Scientist: The target is a nitroreductase family protein: MKEEKMKQRAKEFFSEMKTRRSIRKFSNQPVSREIIDLCLKAAGRSPSGANQQPWHFVVISNDKMKKKIRKNAEREEKKFYMSRAPEEMLNALESLNTNWKKPFLENAPYLIVIFAKNAHYNENGEKIKHYYVNRSVGIATGILITALHYAGLSVLPYTPSSMMFLKDLLDQPETEWPFLLLVVGHQHEDAEIPPIGKKSLEEITSYIE

The starting minibinder is: SEKEIARAYFEKKVKENGPDDANIHKYRDLFELYLKKKGVSEEEIDKSIKEFKSIAFKKYGVPFSMEF

Predicted structure:
Amino acid sequence: MKEEKMKQRAKEFFSEMKTRRSIRKFSNQPVSREIIDLCLKAAGRSPSGANQQPWHFVVISNDKMKKKIRKNAEREEKKFYMSRAPEEMLNALESLNTNWKKPFLENAPYLIVIFAKNAHYNENGEKIKHYYVNRSVGIATGILITALHYAGLSVLPYTPSSMMFLKDLLDQPETEWPFLLLVVGHQHEDAEIPPIGKKSLEEITSYIE
Amino acid sequence: SEKEIARAYFEKKVKENGPDDANIHKYRDLFELYLKKKGVSEEEIDKSIKEFKSIAFKKYGVPFSMEF
Repeated sequence: MKEEKMKQRAKEFFSEMKTRRSIRKFSNQPVSREIIDLCLKAAGRSPSGANQQPWHFVVISNDKMKKKIRKNAEREEKKFYMSRAPEEMLNALESLNTNWKKPFLENAPYLIVIFAKNAHYNENGEKIKHYYVNRSVGIATGILITALHYAGLSVLPYTPSSMMFLKDLLDQPETEWPFLLLVVGHQHEDAEIPPIGKKSLEEITSYIE
Repeated sequence: SEKEIARAYFEKKVKENGPDDANIHKYRDLFELYLKKKGVSEEEIDKSIKEFKSIAFKKYGVPFSMEF
């Protein structure tokens, strides 16, 4: 590929990414499973330590399961805000203007729970630990979010104060732990979008030439 | 004390597996399960989890609840 074409493709990708922002109010407009599958296939191309690919994606479109997830997440968040968060943490979170209510967990057409696979069992029943699991899953998560945005979807990455309940609700093995929850769908027309502040290239980059 | 138990559990897990924030979330969940199996009251579990979170937040910047 010639340099001018390379520059043009990099510019186009940056222009696409400039519009990416998390939103917190989702419409219930349907999203075809094919779009989700294609984005997951792209994420599955991610590099990983020793090519172990230590990720598992649980895709949830079932309304009853989304309601269960919301109920459990809100229970944990309420405990967090009422009794389990230290004062210094509550002060740090105050500026984010969040609370324990998470209606987006029901309103969006898809939830994607990303699990980190910390180990697997080989054919002899031996437990084989994986390498650099969280780094590898983080890379795949970043590619997934990018693919979903590029497909025209809005995504809210969310960490409930405890994700243990996801392991039980989704019947995942002891070797897999919840890493992050993605809320996926279309932006609600009433969604408030605060100004996006991102650092300049100079603020995030140093050169040694 | 709750502080001592939370700190000992936290430091053991960080020593074994590293201080990555996804791992710290896991350690907190396992700590809660450990306390429940020991028959610790819900009130004392809340206090112990609060101390665990204080250590994790102060030392590693993990706020445990976040919309990114």

Colleague: Every structure and outcome here is computed; none is measured.

Scientist: Does S54D improve the binder's fit to the target?

Colleague: No, predicted binding is about unchanged. In binder helix 3, aspartate still rests against target P86 but trades serine's hydrogen bond to target E88 for one to the E87 backbone. Binder K50 gains a salt bridge to target E87 while binder R28 loses contacts, so the changes may cancel. The start remains the working design.

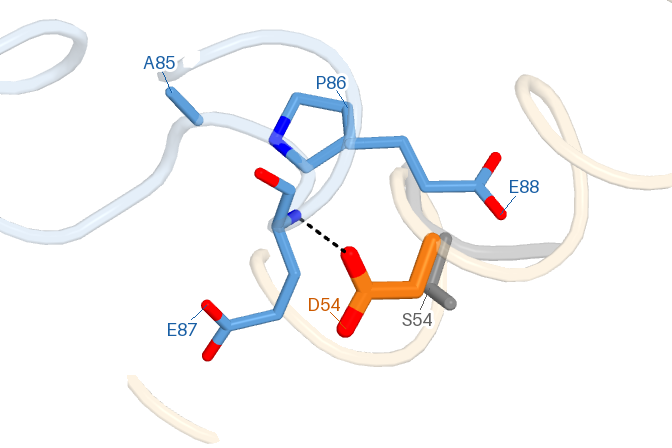
S54D near target P86, E87 and E88, with the old side chain gray, the new one orange and target residues blue. The close-ups each come from a single predicted structure, whose polar contacts are dashed; the text goes by what most predictions agree on, which may be fewer bonds.

Scientist: Is E32K affinity-enhancing, affinity-reducing or affinity-neutral?

Colleague: Affinity-reducing, by prediction, so it is dropped. Binder E32, in helix 2, sits near the like-charged target E76 but forms a salt bridge with target R84. The lysine variant cannot be placed reliably, so repulsion from R84 is only an inference.

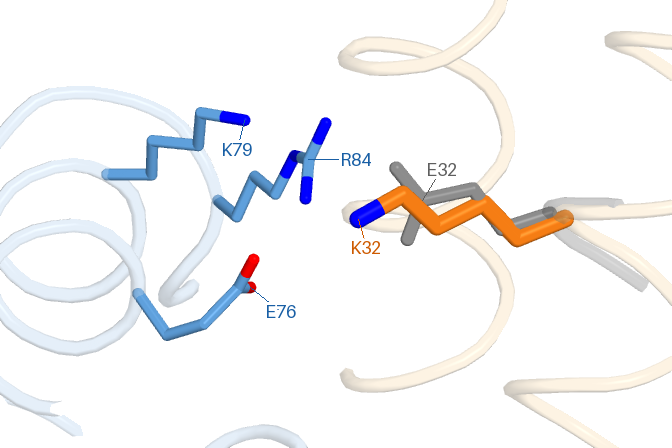
E32K with target E76, K79 and R84.

Scientist: Does binding rise after N23D?

Colleague: No, it is predicted to stay flat. The helix 2 asparagine hydrogen-bonds to target N134, which aspartate only grazes. That bond seems dispensable, though the working design keeps N23.

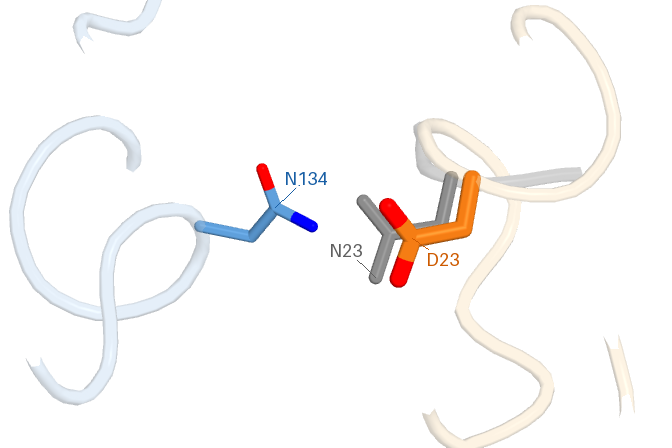
N23D beside target N134.

Scientist: With K26R, is binding tightened or loosened?

Colleague: Tightened, by the look of the prediction. Both side chains lie against target W177 from helix 2. Arginine's flat, charged end may suit the aromatic ring, though no new contact appears. K26R enters the working design.

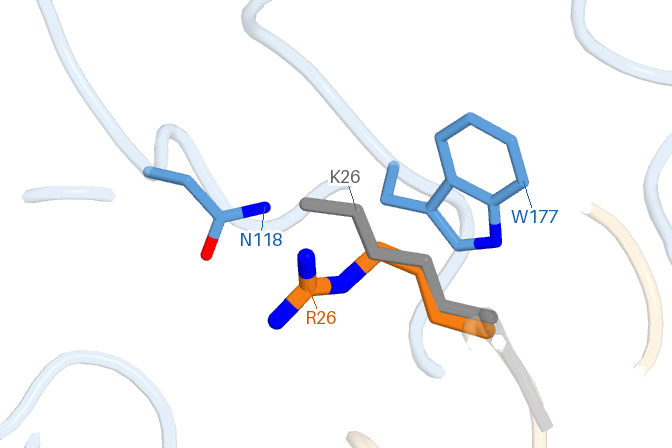
K26R with target N118 and W177.

Scientist: Does D46G+F68I improve complementarity?

Colleague: No, predicted binding worsens greatly, and neither is kept. Binder D46, in helix 3, has a salt bridge to target R84, and the binder's terminal F68 nestles against target P157 and L180. The variant has no dependable pose; losing either side chain could be responsible.

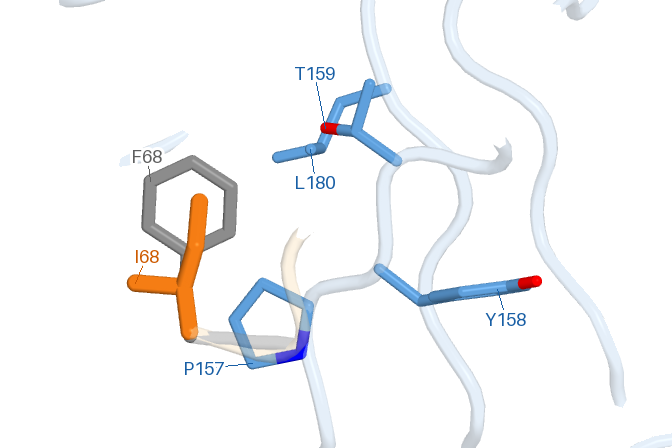
F68I with target P157 and L180.

Scientist: How would you categorise A22K?

Colleague: Strongly affinity-reducing in the model, so alanine stays. This helix 2 residue touches target F179. Lysine also reaches target N134 and W177, but binder N23 loses its hydrogen bond. That bond seemed dispensable earlier, so crowding or burial of charge is a likelier cause.

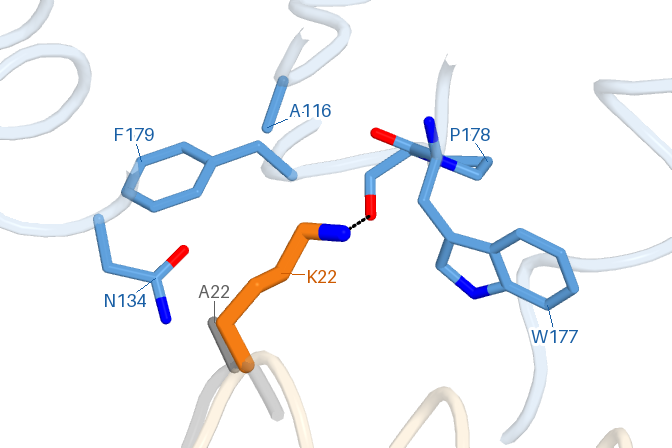
A22K among target N134, W177 and F179.

Scientist: Determine whether binding rises after K58R+F68L.

Colleague: It is predicted to fall, and both are dropped. In helix 3, arginine keeps lysine's salt bridge to target E88 but not its packing. Leucine preserves the backbone hydrogen bonds to target S22 and P157 yet misses L180. Either mutation could contribute.

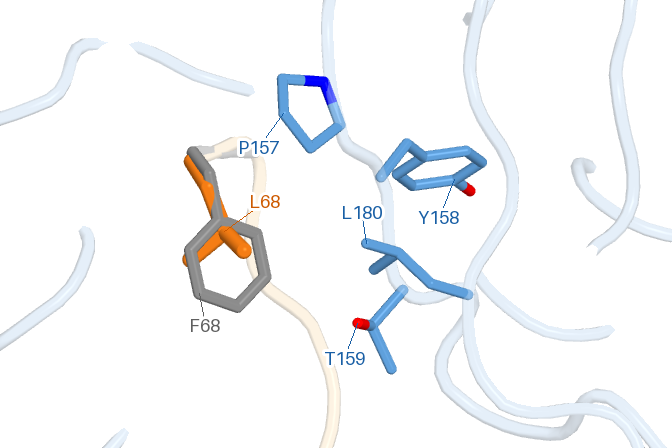
F68L with target P157 and L180.

Scientist: With R26 in the binder, does S54D tighten or loosen binding?

Colleague: The prediction is looser, so it is left out. Aspartate loses serine's hydrogen bond to target E88 and only brushes target A85, P86 and E87. Binder K50 gains polar contacts but loses packing, and binder K58 loses its salt bridge, apparently a poor trade.

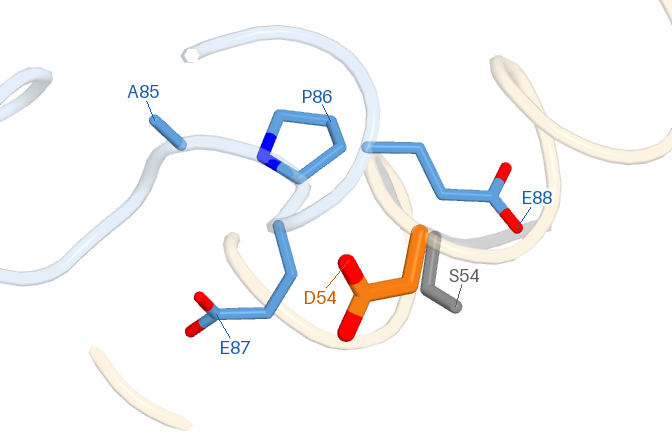
S54D with target A85, P86, E87 and E88.

Scientist: Does F68V improve the fit?

Colleague: No, modelled binding is far worse, so phenylalanine stays. As with leucine, the backbone hydrogen bonds survive, but contact with target L180 disappears and binder H25 comes off target T159. This single mutation suggests that the site needs a large side chain, perhaps an aromatic one.

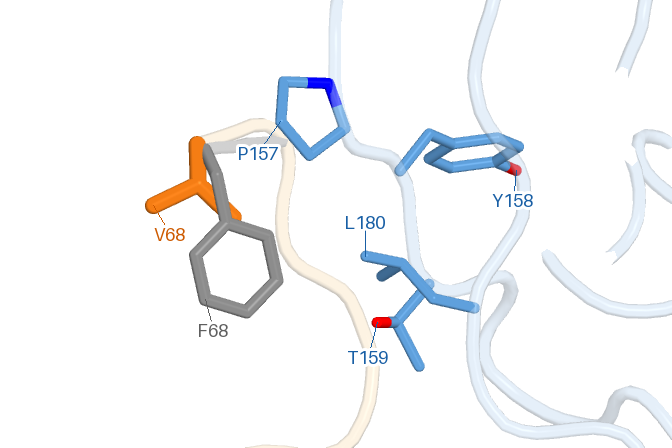
F68V with target P157, T159 and L180.

Scientist: Categorise S54D+P63L.

Colleague: Affinity-enhancing, as computed, and both join the working design. In the binder's terminal loop, proline only skims the target, whereas leucine settles against target L93, and binder F64 now meets target M89. Binder D54 lies near the like-charged target E88, which loses its salt bridge to binder K58. Since S54D alone never helped, the hydrophobic packing is the likelier benefit, though P63L is not tested alone.

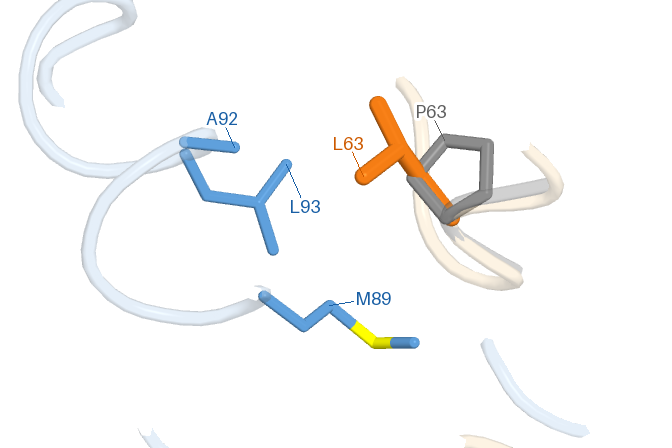
P63L with target M89, A92 and L93.

Scientist: Does binding rise after D20F+R26H?

Colleague: No, it is expected to fall, and neither is kept. Phenylalanine, in the loop before helix 2, touches target N134 without aspartate's hydrogen bond. Histidine adds a hydrogen bond to target W177 but largely lacks arginine's charge, and binder L33 leaves target M164. The two effects cannot be separated.

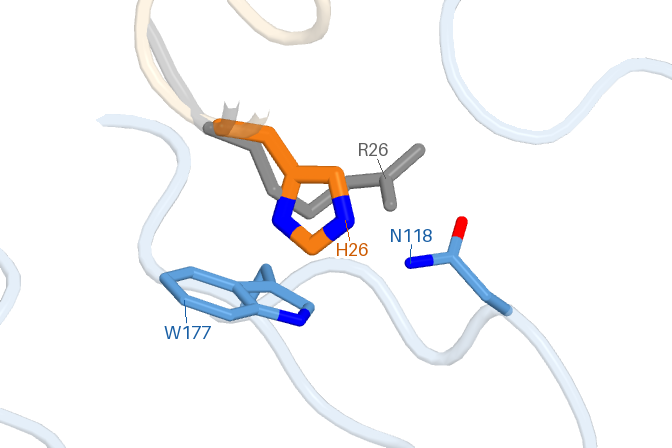
R26H with target N118 and W177.

Scientist: With Y27N, is binding tightened or loosened?

Colleague: Tightened, in the model, and it is carried forward. Neither residue at this helix 2 position touches the target consistently, but nearby binder D29 gains a hydrogen bond to the target M163 backbone. The benefit may therefore be indirect.

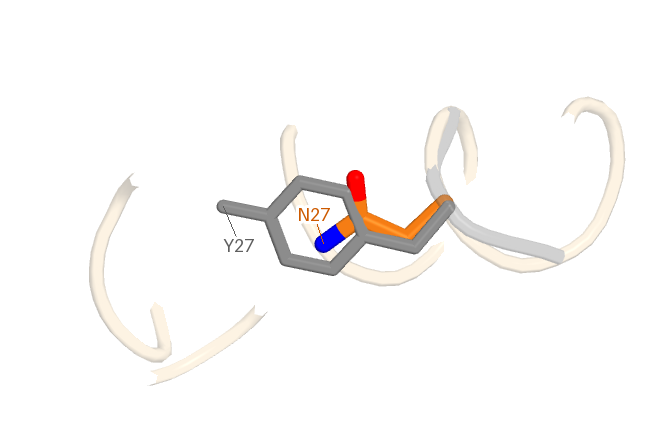
Y27N, with no target residue close enough to draw.

Scientist: Does D20T+H25Q+D46W+S65L improve complementarity?

Colleague: No, predicted binding worsens sharply, and all are discarded. Binder D20, H25 and D46 engage target N134, T159 and R84, respectively. The binder's loop residue S65 hydrogen-bonds to target E77, which a leucine side chain cannot do. With four mutations and no trustworthy pose, the cause stays open.

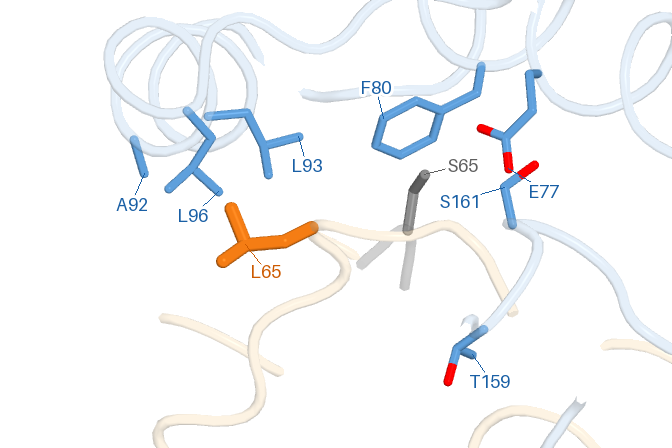
S65L, laid onto the earlier design's pose, with target E77, F80 and S161.

Scientist: Which category fits K3R+N17E+S48Y+K53M?

Colleague: Affinity-enhancing, by prediction, and all four are kept. Binder positions 3 and 17 in helix 1, and 48 in helix 3, make no lasting target contact before or after. At 53, lysine touches target F80, while methionine spans F80, R84 and P86. A better nonpolar fit is plausible, but no design isolates it.

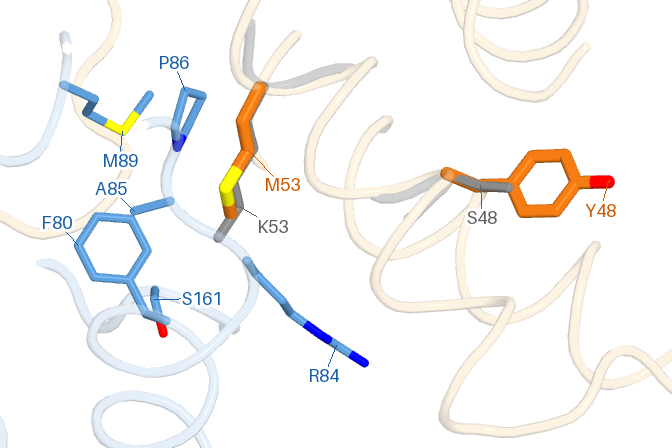
K53M and S48Y with target F80, R84 and P86.

Scientist: Determine whether binding rises after D20T+R26Y+D29S+L63W.

Colleague: It falls steeply in the prediction, so none is adopted. Threonine keeps the hydrogen bond to target N134 but loses packing, and tyrosine still meets target W177. Serine retains binder D29's bond to target S162 but loses those to the M163 and M164 backbone. Tryptophan adds contact with target M89 and A92, while binder F57, F64 and M66 lose packing. Lost bonds and crowding may both matter.

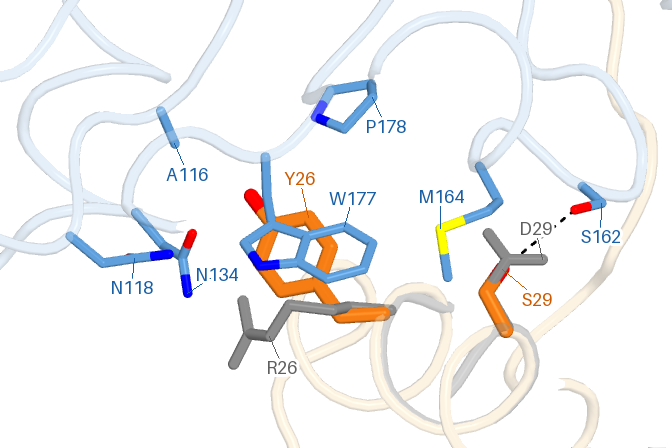
D29S and R26Y with target S162, M164 and W177.

Scientist: Does R26K+Y48L tighten or loosen binding?

Colleague: Seemingly neither, as modelled, so the working design stands. Lysine still leans on target W177, binder position 48 stays off the interface, and binder H25 gains contacts with target P160, S161 and S162. Arginine's earlier advantage may depend on context or be offset here.

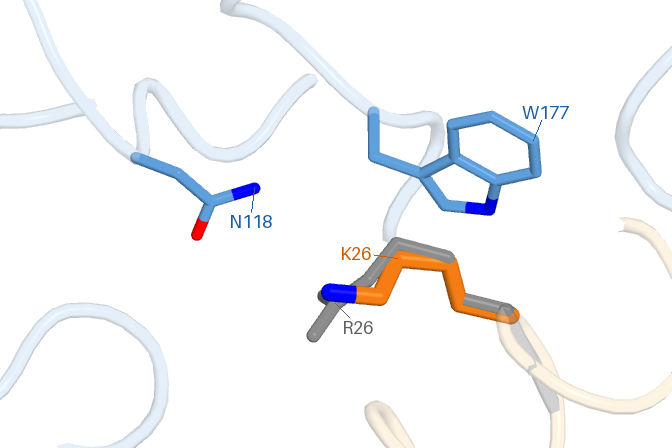
R26K with target N118 and W177.

Scientist: Does L33S improve the fit?

Colleague: No, predicted binding is about the same, and leucine stays. It rests on target M164 from helix 2, while serine hardly reaches it, suggesting that this contact adds little.

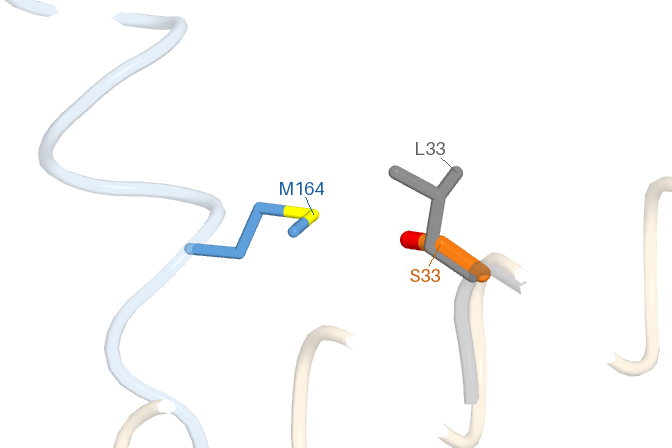
L33S beside target M164.

Scientist: Which design is best overall?

Colleague: The one carrying K3R+N17E+K26R+Y27N+S48Y+K53M+S54D+P63L. It has a confidently modelled interface and is predicted to bind far better than the start: SEREIARAYFEKKVKEEGPDDANIHRNRDLFELYLKKKGVSEEEIDKYIKEFMDIAFKKYGVLFSMEF

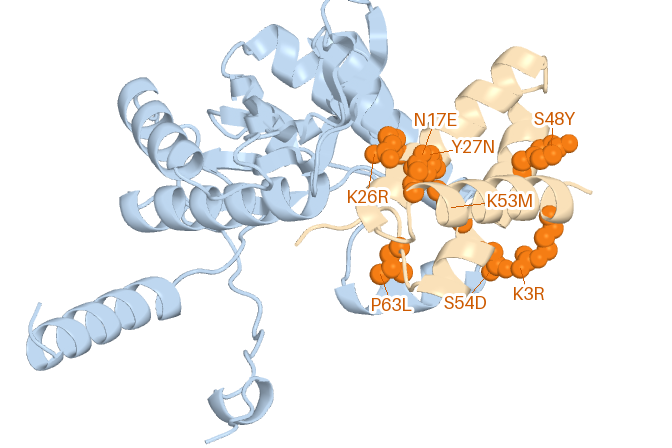
The final complex, with the target pale blue, the binder pale orange and side chains that differ from the start as orange spheres.

Scientist: What does this target want from a binder?

Colleague: The predictions most clearly favor a large phenylalanine at binder position 68, against target P157 and L180, and a small alanine at binder position 22, against target F179. They also favor acidic binder E32 near target R84 and, less consistently, binder R26 on target W177. Binder N27 seems to help indirectly.

Combined mutations tentatively support hydrophobic binder M53 and L63, facing target F80 and L93, respectively. They also suggest keeping binder D29 bonded to the target backbone and binder D46 paired with target R84.

The predictions argue against shrinking binder position 68, putting lysine at 22 or 32, or adding aspartate at 54 on its own. Touching more of the target is not enough, especially when a larger side chain costs its neighbours their contacts.